User: The target is a DUF4825 domain-containing protein from Bacillaceae: MNKQFIFPILLFVFLLSACTSEDELSGQTFDVAYIPGPVSQEDFDNPNRYDSIMTLEFLDGKVITNSIDYKKGTYELIDDELIVHFESDNEYLKIEFKVNESDKDFSKYSATIHNAEYEITDTEQISRFKNLTNRLIKDMPIEFLREESL

The starting design is an 89-residue minibinder: MTKEERFERLKNNLLIRIKWLKKQSPDNADLLEEIIKEIEAKESAEELKEVVKKYKKKLKERGAKWAYEMLHRIALRRFELYEEEEKKS

Folding the sequences together gives this model.
Amino acid sequence: MNKQFIFPILLFVFLLSACTSEDELSGQTFDVAYIPGPVSQEDFDNPNRYDSIMTLEFLDGKVITNSIDYKKGTYELIDDELIVHFESDNEYLKIEFKVNESDKDFSKYSATIHNAEYEITDTEQISRFKNLTNRLIKDMPIEFLREESL
Amino acid sequence: MTKEERFERLKNNLLIRIKWLKKQSPDNADLLEEIIKEIEAKESAEELKEVVKKYKKKLKERGAKWAYEMLHRIALRRFELYEEEEKKS
């Protein structure tokens, strides 16, 4: 049996996994944003204003949000589905965005919230994800607005 | 992407967002259902702009400031993205 050929096959499989090109989001930070319901005269006077649900910073399969705490997550983009997972010892949140439109350099996205799945193990502990989860409404249209880097 | 594909994206994204607006504004569901049906029937971005302009006017005349503003912002974003993509093609 030729053991030399087993090693190249395993290396080739590893390289394929390492060379996935679906990560057009990596290196970018977005506000996941929506058009607010105007409640004041200032809101009516500023028609281009968006409110942010959360900020998402994408880096090599990891996603960071500053909107709830420093819980790091994971993401994957499969076809037009962007899936974001946040998990702690006590809580789990999975967000599925259906991407309706993106530009060629992936600097702008438009999507809908296809699903948000929240679970908590010990309800006696303080929840980090519950308030965010309440803002994630099924079928709600959102925009991914890029934050400019300095 | 072809001109036809860009138009269908514009049309579909307007429909998604206006259908959501209809759910959020039940007092204006009658007008918002009318605009949805008119948009579904149109075949050019210019026609879509005229439909949006028409229904913004109707919402304003009814005193529906909130729904007017939401429709305006939806259309502003969608046509901006459409025009940016057209320049790249």

How does it sit?

Advisor: All structures and outcomes here are computed, and none is measured in an assay. The binder uses helices 1 and 4. From helix 1, W20 lies against target I137, D139, M140 and P141, while R17 pairs with target E143 and hydrogen-bonds to strand backbone. From helix 4, W66, M70 and R73 meet the target loops between I35 and R49. Farther along, R77, R78, L81 and E84 face strands carrying target E101, K108, S110 and E143. Each mutant is compared with the template, the best design so far.

User: What does R78Q do?

Advisor: It underperforms in silico. R78, on helix 4, forms salt bridges with target E101 and E143 and a hydrogen bond with S110. Glutamine keeps only the hydrogen bond. Binder R9 gains contact with target N100, but that apparently cannot replace a positive charge between acidic residues.

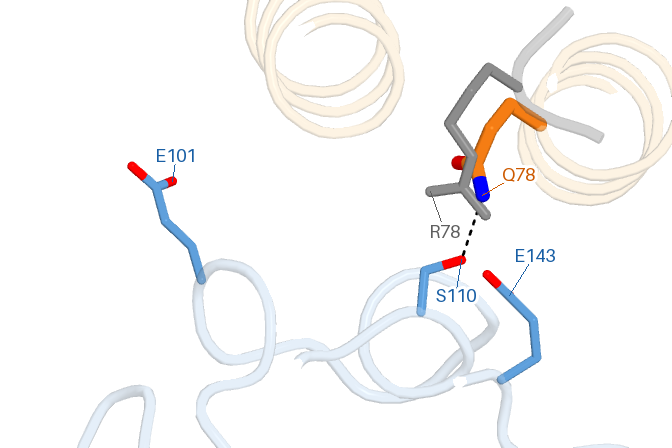
R78Q near target E101, S110 and E143, with the old side chain gray, the new one orange and target residues blue. These views use one predicted model apiece and draw its polar contacts as dashes; a bond that most other predictions lack is treated as absent in the text.

User: And W20Q, on helix 1?

Advisor: Predicted binding is far weaker. The tryptophan ring covers the largely nonpolar target patch from I137 to P141, which a smaller, polar glutamine is ill suited to do. The mutant has no reliable pose, so its contacts are unknown.

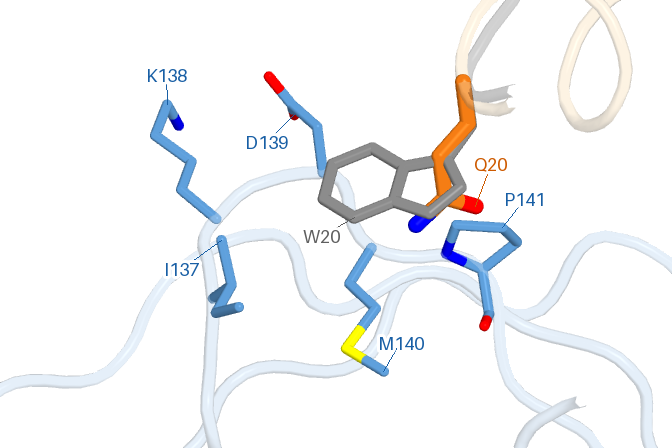
W20Q laid onto the template's pose, beside target I137 through P141.

User: What about R77Y, on helix 4?

Advisor: The predicted effect is negative. R77 pairs with target E143, though it also sits near the like-charged K108. Tyrosine hydrogen-bonds to E143 and rests against target I35 and Y50. Other contacts rearrange, with binder E84 losing target K108 and binder R17 losing the I142 backbone. The new packing seems not to repay these losses and the missing charge.

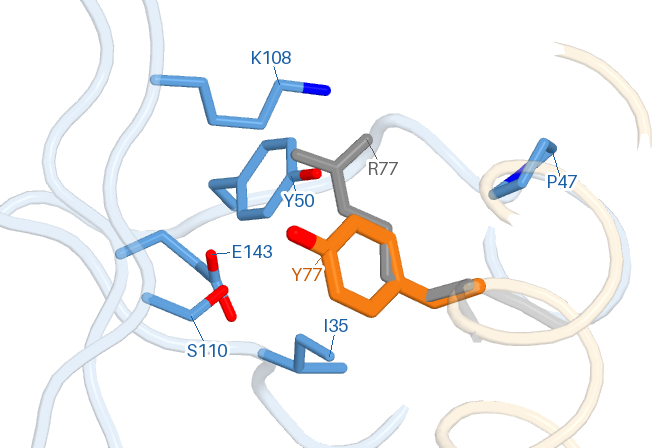
R77Y near target I35, Y50, K108 and E143, with the old binder laid onto the new pose.

User: How do R73M and E84K fare together?

Advisor: This helix 4 pair is predicted to impair binding. R73 hydrogen-bonds to the backbone of target D43, N46, P47 and R49. Methionine touches target I35 and R49 but cannot donate such bonds. E84K, meanwhile, replaces a salt bridge to target K108 with a glancing approach between like charges. Either substitution could be responsible.

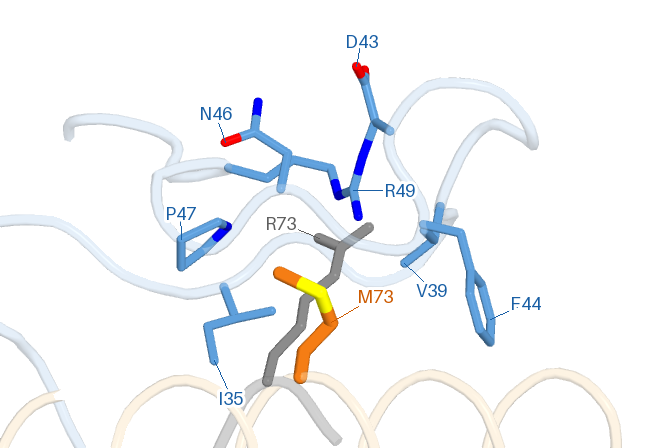
R73M with target I35, D43, N46, P47 and R49.

User: And R73H with L81K?

Advisor: The mutant is expected to reduce affinity. The shorter histidine trades arginine's loop network for contact with target V39 and a bond to the F44 backbone. Down the same helix, lysine keeps leucine's contact with target E101 and adds salt bridges to E101 and D103, yet binder R77 and E84 lose theirs. The substitutions' separate effects are unresolved.

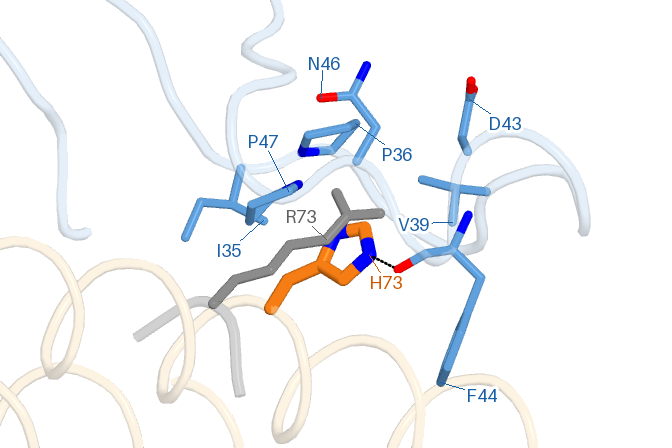
R73H with target I35, V39, F44 and P47.

User: What happens with E69W?

Advisor: Predicted binding is about the same. E69, on helix 4, only grazes target F44 and P47, whereas tryptophan settles against I35, P36 and P47. Binder R73 reshuffles its loop bonds and R17 loses its bond to target I142, so gains and losses may cancel.

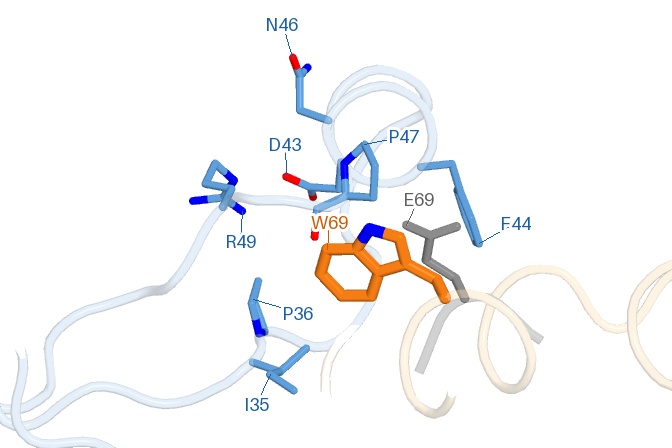
E69W with target I35, P36, F44 and P47.

User: How about E69G with E80L?

Advisor: This mutant outperforms in silico and becomes the template. Glycine only brushes target F44. E80, also on helix 4, has no lasting target contact, while leucine offers a nonpolar surface to target P47. Binder R73 exchanges its backbone bond to target D43 for one to P36. The new packing could help, as could shedding negative charge near an acidic target, but neither substitution can be credited alone.

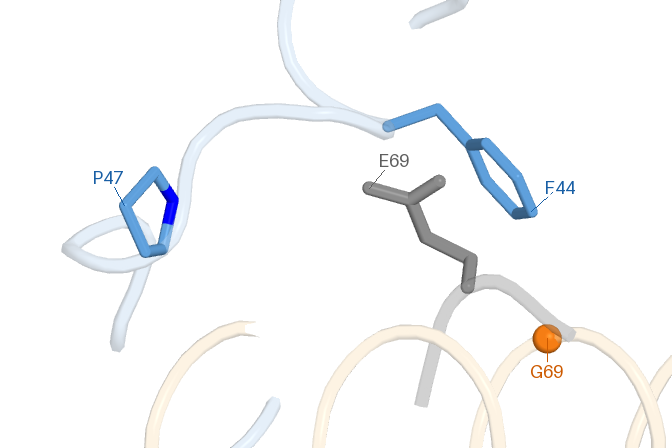
E69G with target F44 and P47.

User: What does W20Q do in this template?

Advisor: The predicted effect is strongly negative. Tryptophan lies across target D139, M140 and P141, but glutamine reaches only P141. The pose shifts and other helix 1 contacts go: binder R9 and N13 leave target E101, and K23 leaves D139. This suggests the ring helps seat the whole helix.

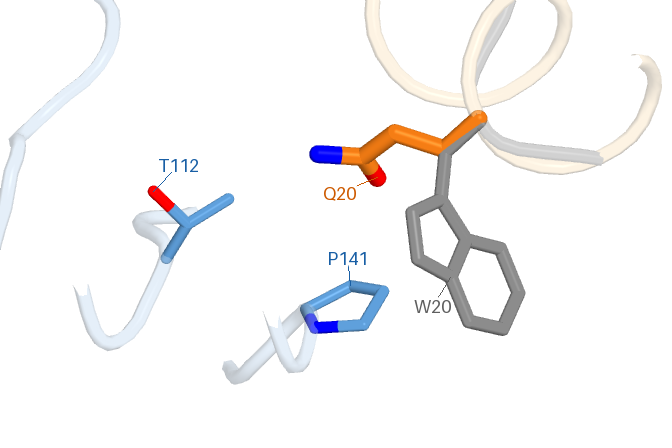
W20Q near target T112 and P141, with the old binder laid onto the new pose.

User: And L76F with R78N?

Advisor: Together they are predicted to impair binding severely, and no trustworthy pose emerges. In the template's helix 4, L76 nestles against target D45, N46 and P47, where phenylalanine might be too bulky. Asparagine lacks the charge and reach R78 uses for target E101 and E143. The blame cannot be divided.

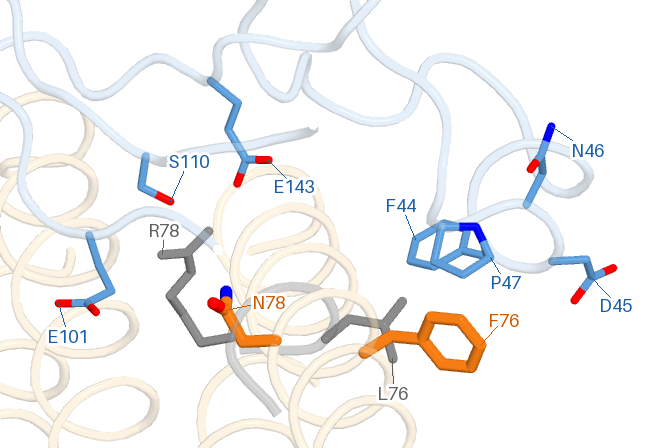
L76F and R78N with target D45, N46, P47, E101 and E143.

User: What comes of N13Y?

Advisor: It is expected to enhance affinity, and the template now includes it. N13, on helix 1, hydrogen-bonds to target E101. Tyrosine instead lies against target S110 and E143 and hydrogen-bonds to E143. Binder R77 and R78 lose their salt bridges to E143, so the longer polar side chain's fuller contact with the strands presumably outweighs that cost.

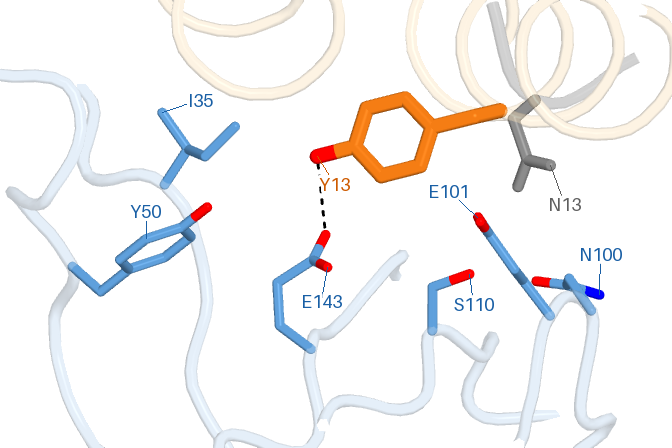
N13Y with target E101, S110 and E143.

User: What about W20F?

Advisor: The predicted effect is neutral, and W20 stays. Phenylalanine covers the same target residues, I137, D139, M140 and P141. Set beside the glutamine mutants, this suggests the patch wants a broad nonpolar face, which either ring supplies.

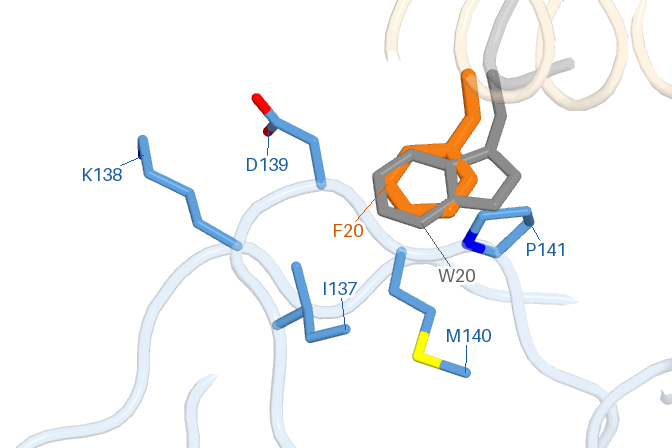
W20F beside target I137 through P141.

User: And R78D?

Advisor: It underperforms by a wide margin in silico, with no dependable pose. In this template, R78 retains its salt bridge to target E101. Aspartate removes that pairing and probably brings repulsion in its place.

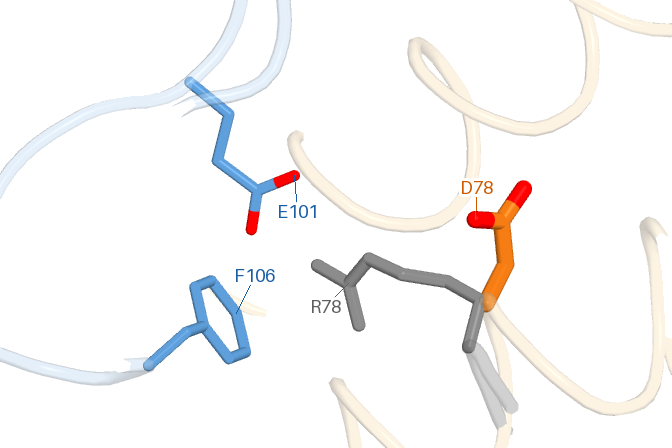
R78D laid onto the template's pose, near target E101 and F106.

User: How does R78E fare?

Advisor: Predicted binding is much weaker here too, and the placement is again uncertain. Glutamate is longer than aspartate but equally unable to pair with target E101. Both acids cost more than neutral glutamine does in the starting design, which points to charge as the main issue.

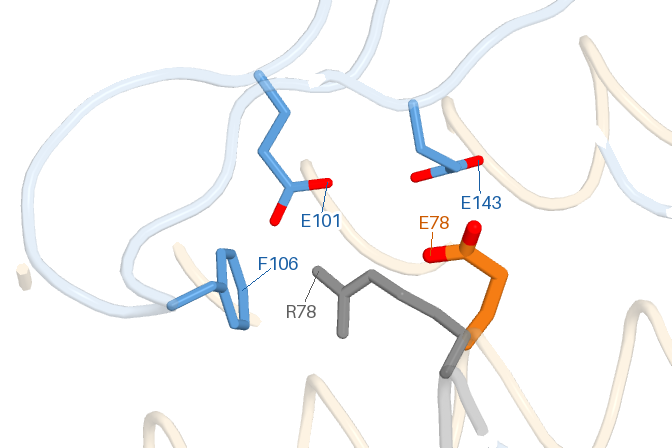
R78E laid onto the template's pose, near target E101, F106 and E143.

User: What does L81F do?

Advisor: It leaves predicted binding essentially unchanged, so L81 stays. Here the leucine, late in helix 4, has no persistent target contact. Phenylalanine leans on target K108, but touching a flexible, charged side chain seems to add little.

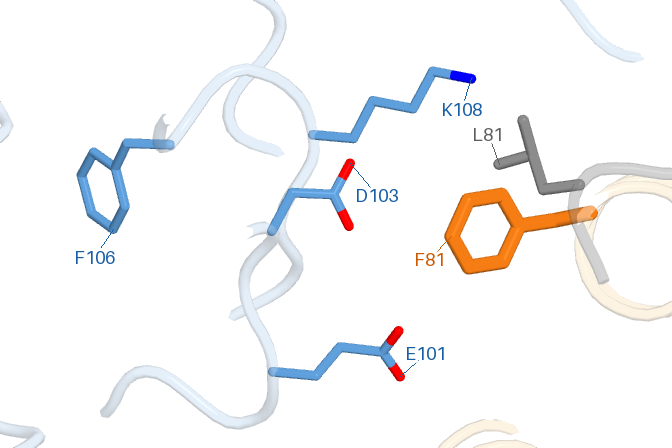
L81F with target E101, D103, F106 and K108.

User: And Y13Q?

Advisor: It is predicted to improve binding and carries forward into the template. Tyrosine's contacts with target S110 and E143 give way to glutamine's hydrogen bonds with N100 and E101. Binder R9 gains a salt bridge to target E101, and R77 regains E143 as R17 loses it. Glutamine plausibly offers more reach than asparagine while leaving the neighboring arginines more room than tyrosine does.

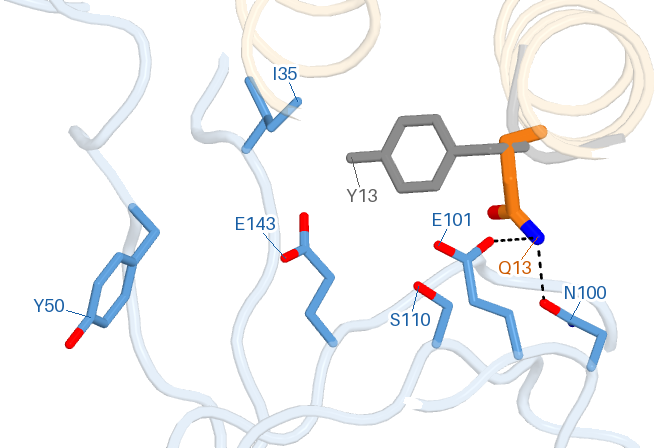
Y13Q with target N100, E101, S110 and E143.

User: What about I74F with R78Y?

Advisor: The predicted effect of this helix 4 pair is negative. Phenylalanine rests on target I35, which isoleucine hardly reaches. Tyrosine offers a hydrogen bond to target E143 in place of arginine's salt bridges to E101 and E143. Helix 1 gains polar contacts, while binder W66, R77 and L81 each lose a contact. Lost charge fits the other position 78 results, though I74F may contribute.

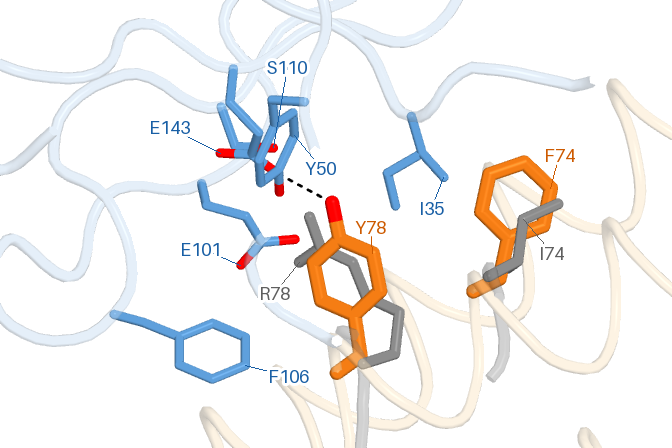
I74F and R78Y with target I35, E101, S110 and E143.

User: How do R9W and E85D fare?

Advisor: They are expected to reduce affinity. R9, on helix 1, pairs with target E101 and bonds to the S102 backbone, whereas tryptophan finds no stable partner. On helix 4, the shorter aspartate withdraws from the like-charged target E101 and D103. That should be harmless, making R9W the likelier cause, though it is not isolated.

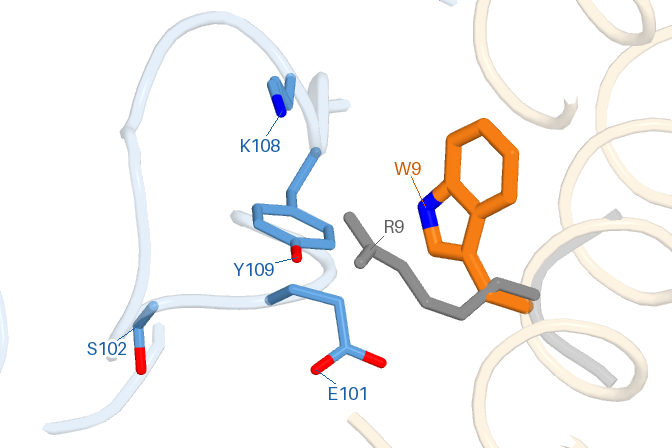
R9W with target E101, S102, K108 and Y109.

User: And R73I?

Advisor: Predicted binding is far weaker. R73 lies along target I35, P36, V39 and F44 and bonds to the backbone of P36 and R49. Isoleucine keeps only I35, and binder W66, M70 and L76 lose loop contacts too, despite gains by R17 and R77. As with methionine and histidine, the likely shortfall is arginine's combination of length and hydrogen-bond donors.

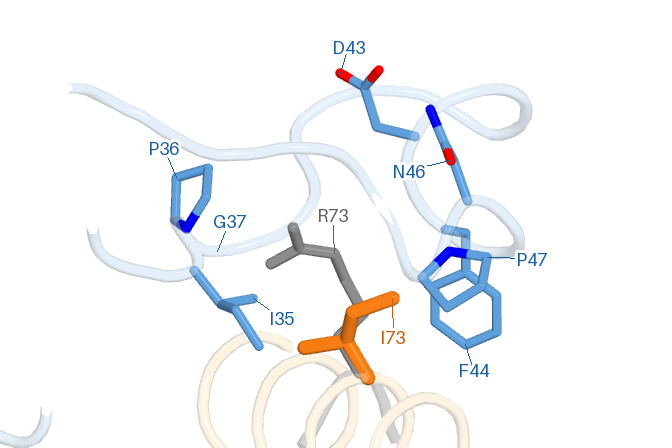
R73I with target I35, P36, G37, F44 and P47.

User: Which design comes out best overall?

Advisor: It is the template carrying N13Q, E69G and E80L: MTKEERFERLKNQLLIRIKWLKKQSPDNADLLEEIIKEIEAKESAEELKEVVKKYKKKLKERGAKWAYGMLHRIALRRFLLYEEEEKKS

It far outperforms the starting design in silico, and its predicted interface is confident.

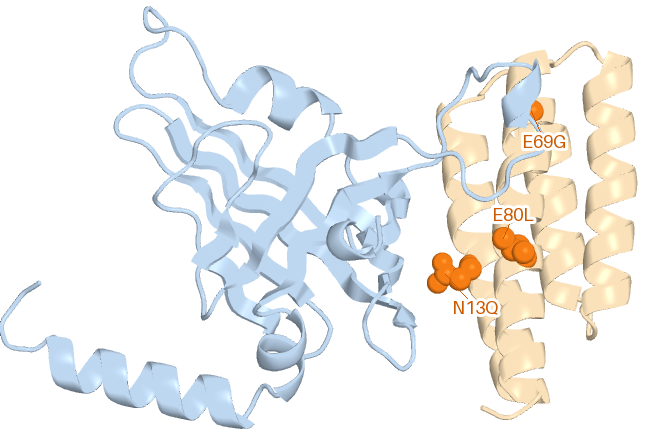
The final complex, with the target pale blue, the binder pale orange and side chains that differ from the start as orange spheres.

User: What does this target want from a binder?

Advisor: The predictions favor an aromatic ring at binder position 20, tryptophan or phenylalanine, over the target patch from I137 to P141. They favor arginine at 73, reaching the target's loop backbone, and arginines at 77 and 78, facing acidic target E143 and E101. At 13, glutamine does best, bonding to target N100 and E101 with binder R9 alongside. Leucines at 76 and 80 cover target P47, although the support for L80 comes only jointly with G69.

They disfavor a polar glutamine at 20, shorter side chains at 73, and loss of positive charge at 77 or 78, above all an acid at 78. Adding contact through a large ring at 69 or 81 brings no predicted gain.